# Mutating a nanobody against a DUF1508 domain-containing protein

The target is a DUF1508 domain-containing protein.

Target sequence: MINTDDTLRCTQGNDFYTEGKIYKVGRIVNNKHFQILTDNNTDHWYATLDDKGIYVSFDSEVADTKRACFEKINELSNDC

Starting nanobody, numbered sequentially like the target: EVQLLESGGGLVQPGGSLRLSCAASGRTVSELILAWFRQAPGKERELVSEIDSDGSTSYADSVKGRFTISRDNSKNTLYLQMNSLKPEDTAVYYCNALLIVGDEVYEYWGQGTLVTVSS

A model of the two together, with the target as the first chain:
Amino acid sequence: MINTDDTLRCTQGNDFYTEGKIYKVGRIVNNKHFQILTDNNTDHWYATLDDKGIYVSFDSEVADTKRACFEKINELSNDC
Amino acid sequence: EVQLLESGGGLVQPGGSLRLSCAASGRTVSELILAWFRQAPGKERELVSEIDSDGSTSYADSVKGRFTISRDNSKNTLYLQMNSLKPEDTAVYYCNALLIVGDEVYEYWGQGTLVTVSS
């Protein structure tokens, strides 16, 4: 269960998230979608939680960057 | 693609009421997760209320019982009825929309409307 202000470790980085860094959860949209804040907590992208894990994906129209992946602190990561 | 235009802000005395409107275009409001946020001077923007595409609503504890979120599909408009207003409710109020397509969440904001609650 993901809640606002939870912390996640980035396990695969991209242009917006750095592998190894800790990021804060922002707005919870529903049981599948929520914000992960970026560096300095000044911006955000929306993550998806499903059986592949926690990840931020982009369509080509939004950004040309790969998926970023995350894990809850104290939980093992899934294949994202 | 989605455009949001807020209206209805203004100056009101404590205990008064206002109704905010957010006219949407580009998508129907029933396709969207809609919300009101507010930002008071010197504070972070906070979620006030949300209405999901299925009509489910939620409220911040500070406004429960006083504010009511609703939408009118025929007018493609989101509303916030604010009753029993307090000086603490003074803020710029923003309309927010989320559109979920597959694994992607698209977020849209209006320009904001100022609500001032003062004697």
């Amino acid at each position: 269960m993901i809640n606002t202000d939870d912390t996640l470790r980035c396990t695969q980085g991209n242009d917006f998230y750095t592998e190894g860094k800790i990021y804060k959860v922002g707005r919870i949209v529903n049981n599948k979608h929520f914000q992960i804040l970026t560096d300095n907590n000044t911006d955000h992208w929306y993550a998806t939680l499903d059986d592949k894990g926690i990840y931020v994906s982009f369509d080509s129209e939004v950004a040309d960057t790969k998926r970023a992946c995350f894990e809850k602190i104290n939980e093992l990561s899934n294949d994202c | 693609e989605v455009q949001l235009l807020e209206s209805g802000g203004g100056l009101v005395q404590p205990g008064g009421s206002l109704r905010l409107s957010c006219a949407a275009s580009g998508r129907t409001v029933s396709e969207l997760i809609l919300a009101w946020f507010r930002q008071a001077p010197g504070k972070e923007r906070e979620l006030v209320s949300e209405i999901d595409s299925d009509g489910s609503t939620s409220y911040a504890d500070s406004v429960k019982g006083r504010f009511t979120i609703s939408r009118d599909n025929s007018k493609n408009t989101l509303y916030l009825q604010m009753n029993s207003l307090k000086p603490e409710d003074t803020a710029v109020y923003y309309c927010n929309a989320l559109l979920i397509v597959g694994d992607e969440v698209y977020e849209y904001w209006g320009q904001g409307t100022l609500v001032t609650v003062s004697s």

Every structure and binding outcome here comes from computation, and none from measurement.

## The CDRs and the target's Asp59

The binder bearing Ser53→Glu in CDR2 and Tyr106→Arg in CDR3 is predicted to engage the target far more tightly than the starting design does. The start has no reliable modelled pose, whereas this candidate docks with Arg106 in a salt bridge to the target's Asp59. Glu53 makes no consistent contact. The new charge pair is a plausible cause, but the mutations arrive together and neither can take the credit. Both enter the running best.

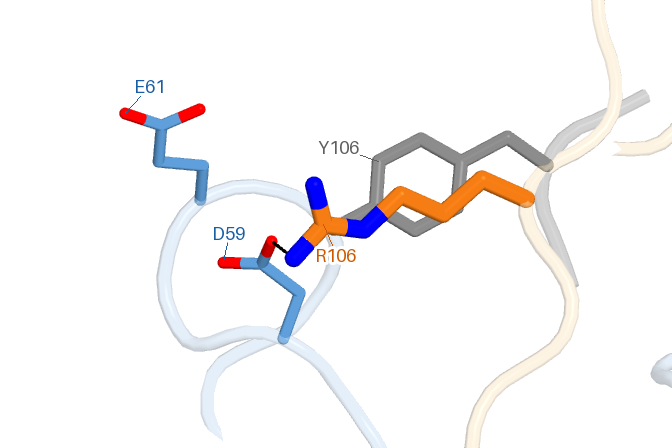
Tyr106→Arg near the target's Asp59 and Glu61, with the old side chain gray, the new one orange and target residues blue. Each close-up shows one of several predicted models, with close polar atoms joined by dashes; only those that persist from model to model count as bonds in the text.

Scoring of Arg106→Lys places its predicted binding below the running best. Lysine keeps the charge but only grazes the target's Asp59, and the binder's Glu104 loses its hydrogen bond to that residue's backbone. Arginine's broad, longer-reaching guanidinium group probably meets the carboxylate more easily, and Arg106 stays.

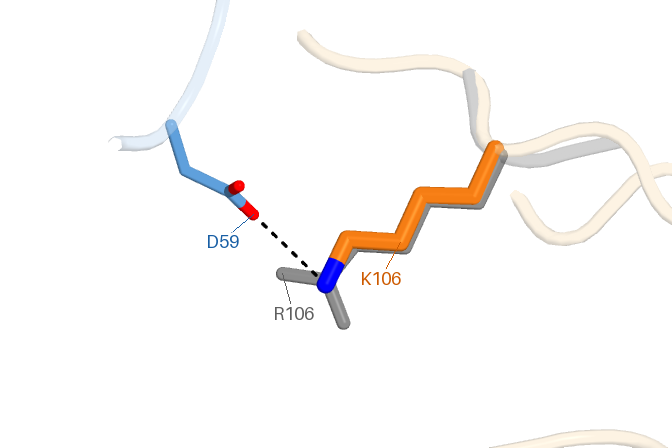
Arg106→Lys beside the target's Asp59.

## The target's strands and the Val29 loop

With Ile33→Val in CDR1 and Asp103→Asn in CDR3, predicted affinity falls sharply, and no dependable pose remains. In the running best, Ile33 rests on the target's Val29. Asp103 forms a salt bridge with the target's Arg67, packs against Tyr55 and makes a backbone hydrogen bond to Thr48. One mutation shortens a side chain and the other removes a charge, and this candidate cannot separate their effects.

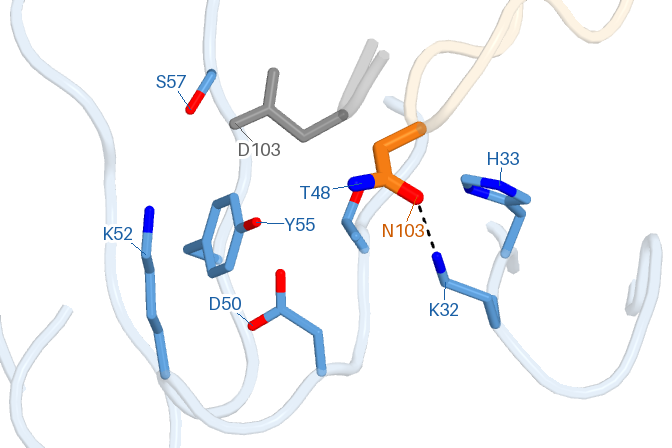
Asp103→Asn among target residues including Thr48, Tyr55 and Ser57.

If Leu98→Asn is engineered into CDR3, the target is expected to find the binder a much looser partner. Leu98 lies against the target's Arg27, Val29 and Tyr46, while the mutant has no convincing pose. Asparagine is similar in size, but its polar amide is probably a poor match for this largely nonpolar patch.

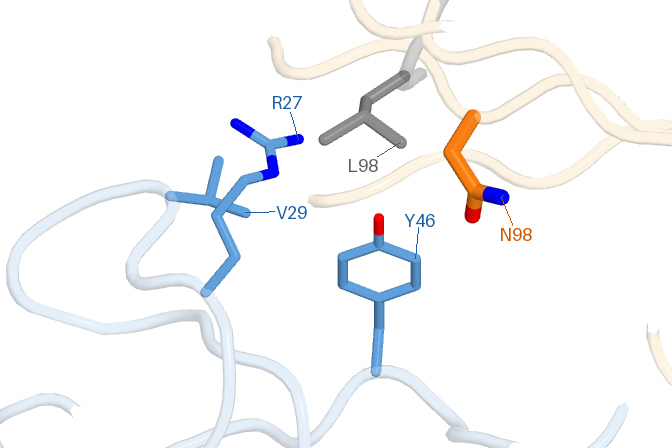
Leu98→Asn with the target's Arg27, Val29 and Tyr46.

The binder bearing Asn96→Arg and Glu107→His, both in CDR3, is modelled to engage the target far less tightly than the running best does, and its placement becomes uncertain. Asn96 normally hydrogen-bonds to the target's Arg27. Glu107 forms a salt bridge with that arginine, hydrogen-bonds to the target's His44 and Tyr46, and packs on the tyrosine. Removing an acid and adding a positive charge beside Arg27 could each do harm.

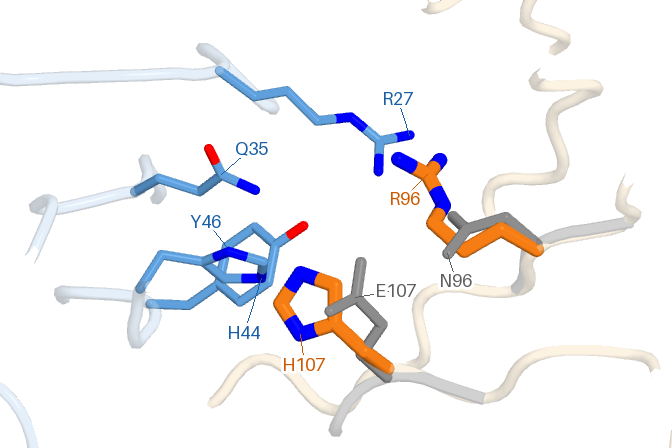
Asn96→Arg and Glu107→His, laid onto the earlier pose, with the target's Arg27, Gln35, His44 and Tyr46.

Scoring of Ile100→Thr in CDR3 places its predicted binding far below the running best. Ile100 packs against the target's His33, and with threonine the complex has no trustworthy pose. The smaller, more polar side chain likely offers too little hydrophobic surface to cover the ring.

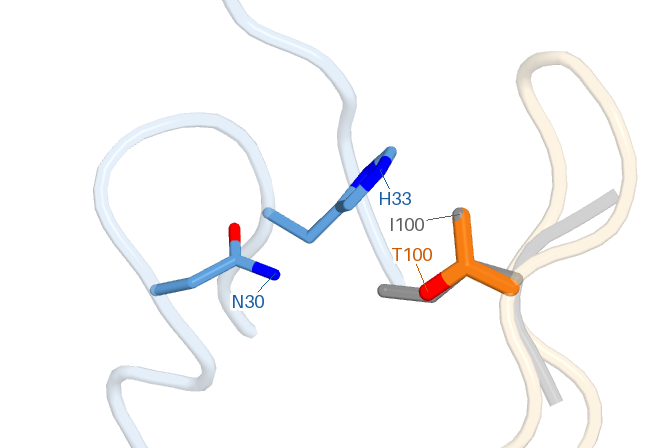
Ile100→Thr near the target's Asn30 and His33.

## CDR3 from Asp103 to Glu107

With Glu104→Ile, predicted affinity rises greatly. Glu104 packs on the target's Phe58 and Asp59 and hydrogen-bonds to the Asp59 backbone, but it also holds two negative charges close together. Isoleucine gives up that bond and packs along the target's Ser57, Phe58 and Asp59, while the binder's Asp103 gains a hydrogen bond to Ser57. Relieved repulsion and added nonpolar contact seem to outweigh the lost bond. Ile104 joins the running best.

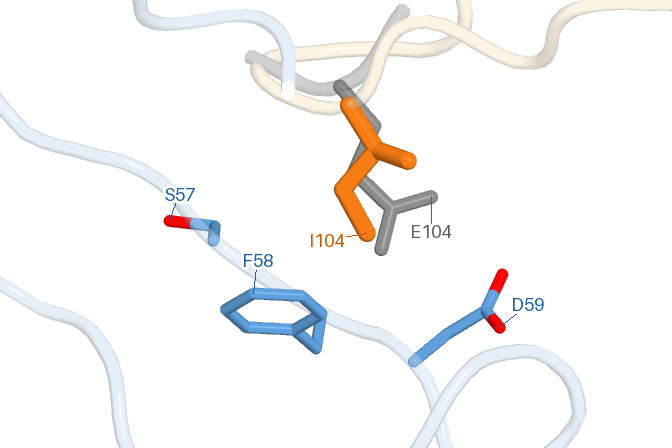
Glu104→Ile against the target's Ser57, Phe58 and Asp59.

If Asp103→Asn alone is engineered into this binder, the target is expected to find it an essentially unchanged partner. Asparagine keeps the backbone hydrogen bond to the target's Thr48 and the packing on Tyr55. It loses the Arg67 salt bridge, the Ser57 hydrogen bond and the packing on Thr48, so these appear dispensable here. That casts suspicion on Ile33→Val in the earlier pair, although that candidate lacked Ile104. The running best retains Asp103.

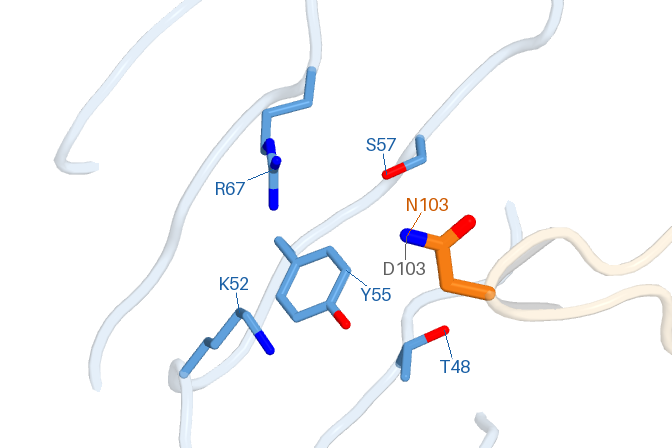
Asp103→Asn with the target's Thr48, Tyr55, Ser57 and Arg67.

The binder bearing Glu107→Arg is predicted to engage the target far less tightly than the running best does, with no credible pose. Glutamate pairs with the target's Arg27 and hydrogen-bonds to His44 and Tyr46. Reversing the charge presumably turns attraction to Arg27 into repulsion, and adds bulk as well.

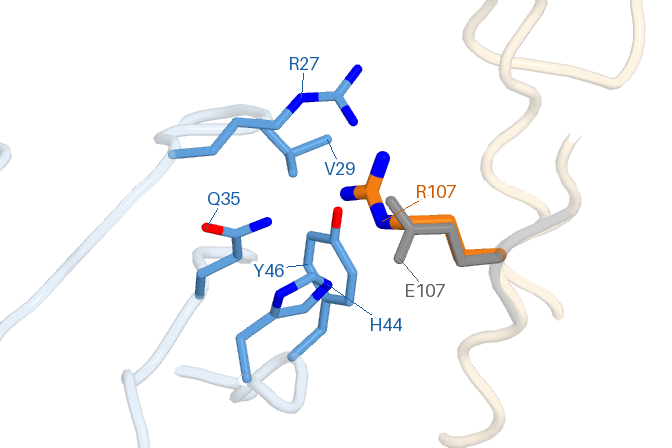
Glu107→Arg, laid onto the earlier pose, near the target's Arg27, His44 and Tyr46.

## The surface around the target's Val29 and Tyr46

Scoring of Ile33→His places its predicted binding above the running best. By now Ile33 only brushes the target's Arg27, Val29 and Asn30, whereas histidine packs on Val29, perhaps because its flat ring offers a broader face. The gain comes even though the binder's Leu98 stops packing on the target's Arg27, and Ile104 on Asp59. The binder's His33 is carried forward.

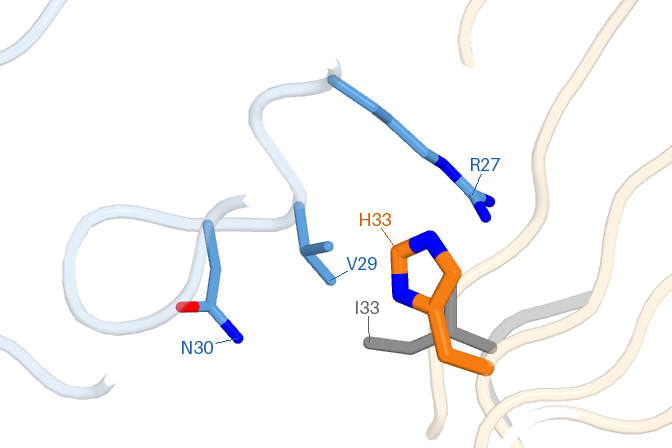
Ile33→His beside the target's Arg27, Val29 and Asn30.

With Val105→Pro in CDR3, predicted affinity falls steeply and the pose becomes unreliable. Val105 nestles against the target's His33 and Tyr46. Proline is also nonpolar, but it restricts the backbone and lacks an amide hydrogen, so it may distort the stretch that positions Arg106 and Glu107.

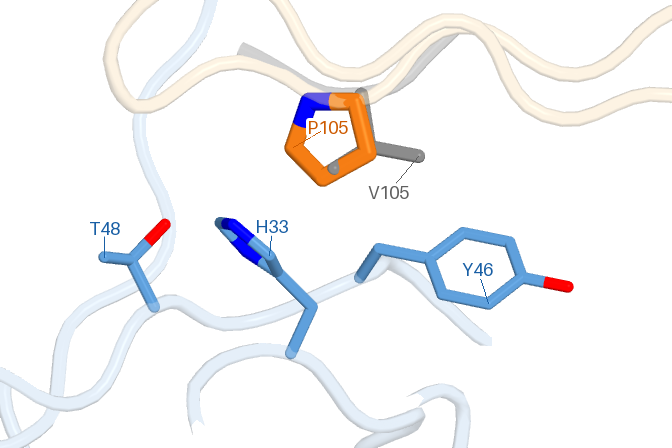
Val105→Pro with the target's His33, Tyr46 and Thr48.

If Leu98→Ile is engineered into this binder, the target is expected to find it a much looser partner. Leucine reaches both Val29 and Tyr46 of the target, while isoleucine, which branches nearer the backbone, reaches only Tyr46. Taken with the asparagine candidate, this suggests that the position needs leucine's shape as well as its hydrophobicity.

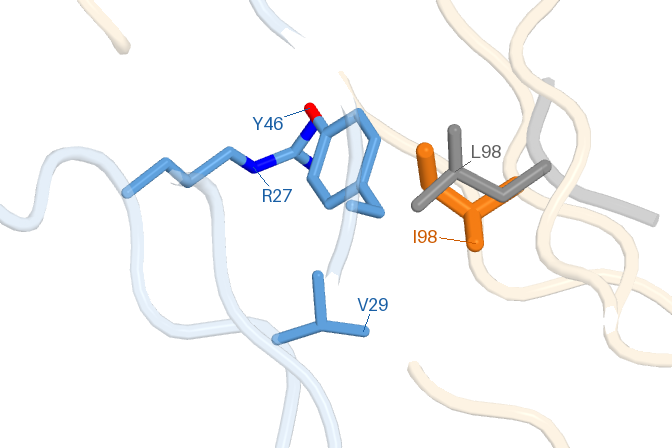
Leu98→Ile near the target's Arg27, Val29 and Tyr46.

## The target's Arg27 and other contacts of CDR1 and CDR3

The binder bearing Glu107→Asn is modelled to engage the target far less tightly than the running best does. Asparagine still packs on the target's Tyr46, but the Arg27 salt bridge and the hydrogen bonds to His44 and Tyr46 disappear. Ile104 regains contact with the target's Asp59, which does not make up the difference. A shorter, neutral side chain apparently cannot hold this network together.

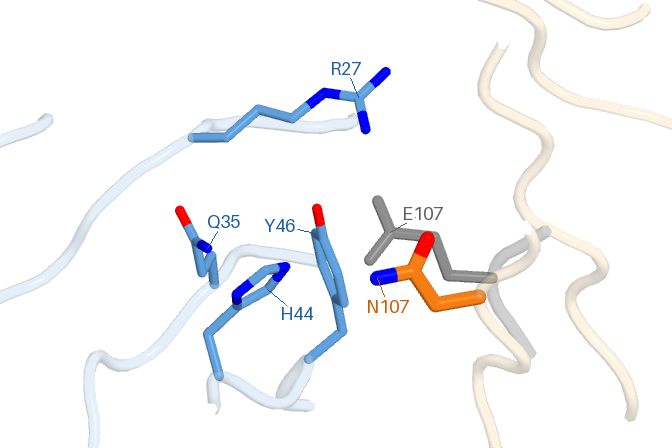
Glu107→Asn with the target's Arg27, Gln35, His44 and Tyr46.

Scoring of Arg106→Lys together with Glu107→Trp places predicted binding far below the running best, with no well-defined pose. Arg106 now forms salt bridges with both Asp59 and Glu61 of the target and packs on Glu61, while Glu107 ties together the target's Arg27, His44 and Tyr46. Lysine was already unfavorable alone, and tryptophan puts a bulky neutral ring in place of the acid, so both may contribute.

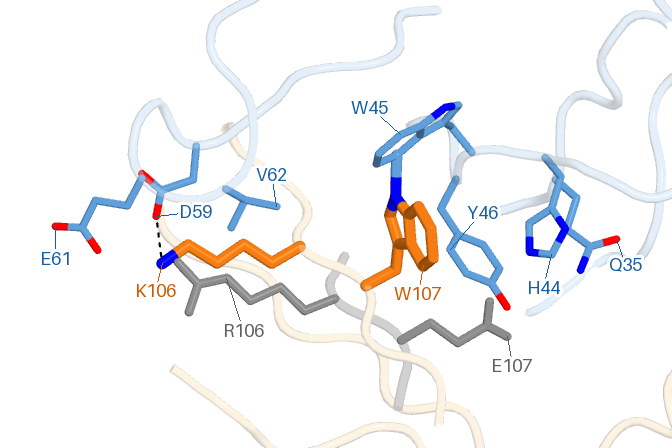
Arg106→Lys and Glu107→Trp among target residues including His44, Tyr46, Asp59 and Glu61.

With His33→Asn in the binder, predicted affinity falls. Histidine packs on the target's Val29, but asparagine only skims Val29 and Arg27. As with isoleucine, the weaker contact suggests that a ring fills this space better.

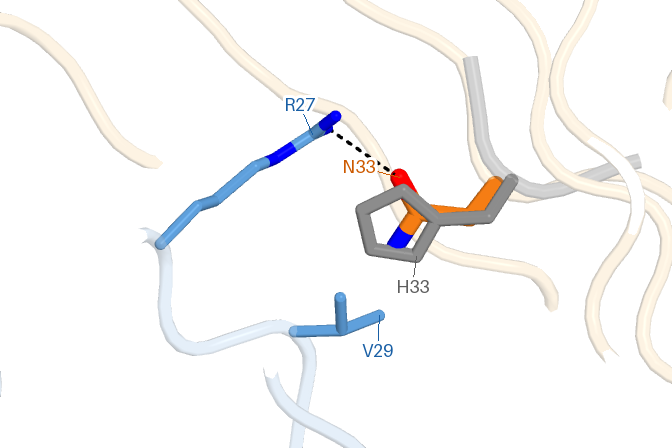
The binder's His33→Asn beside the target's Arg27 and Val29.

If Glu107→Asp is engineered into this binder, the target is expected to find it a much looser partner. Aspartate keeps the hydrogen bond and packing with the target's Tyr46, but loses the Arg27 salt bridge and the His44 hydrogen bond. Leu98 packs on the target's Arg27 again, without rescuing the result. The charge is unchanged and the side chain is one carbon shorter, so reach appears to be decisive.

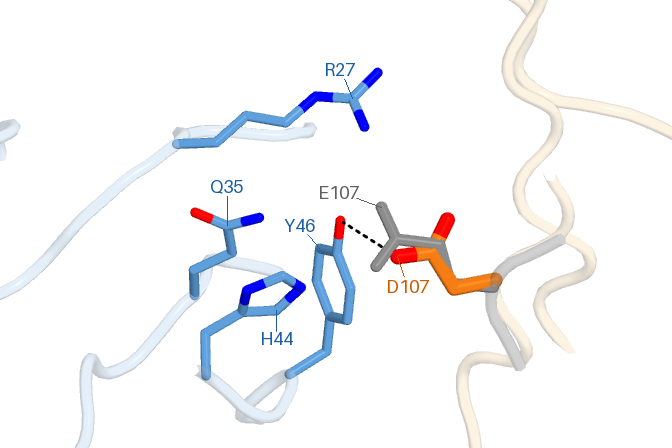
Glu107→Asp with the target's Arg27, Gln35, His44 and Tyr46.

## The whole interface

The best design overall carries Ile33→His, Ser53→Glu, Glu104→Ile and Tyr106→Arg. It has a confidently modelled interface and is predicted to bind far better than the start.

Final sequence: EVQLLESGGGLVQPGGSLRLSCAASGRTVSELHLAWFRQAPGKERELVSEIDEDGSTSYADSVKGRFTISRDNSKNTLYLQMNSLKPEDTAVYYCNALLIVGDIVREYWGQGTLVTVSS

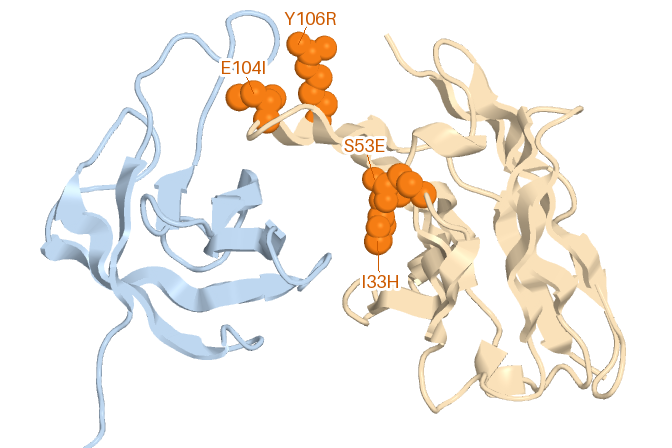
The final complex, with the target pale blue, the binder pale orange and the side chains that differ from the start as orange spheres.

The predictions favor a binder that works mainly through CDR3 and matches two oppositely charged sites. Glutamate at 107 has both the charge and the length to link the target's Arg27, His44 and Tyr46, and the binder's Phe37, Glu50 and Asn96 also meet Arg27. At 106, arginine is preferred to lysine opposite the target's Asp59 and Glu61.

Around these charges, the predictions favor well-fitted packing: Leu98 on the target's Val29 and Tyr46, Ile100 on its His33, Val105 on its His33 and Tyr46, and Ile104 on its Ser57 and Phe58. Histidine at binder position 33 suits the target's Val29. Position 103 accepts aspartate or asparagine in the Ile104 background.

They disfavor an acid at 104 beside the target's Asp59, polar replacements at 98 or 100, proline at 105 and every substitute tried at 107. Even conservative swaps, such as Leu98→Ile and Glu107→Asp, carry a large predicted cost on this surface.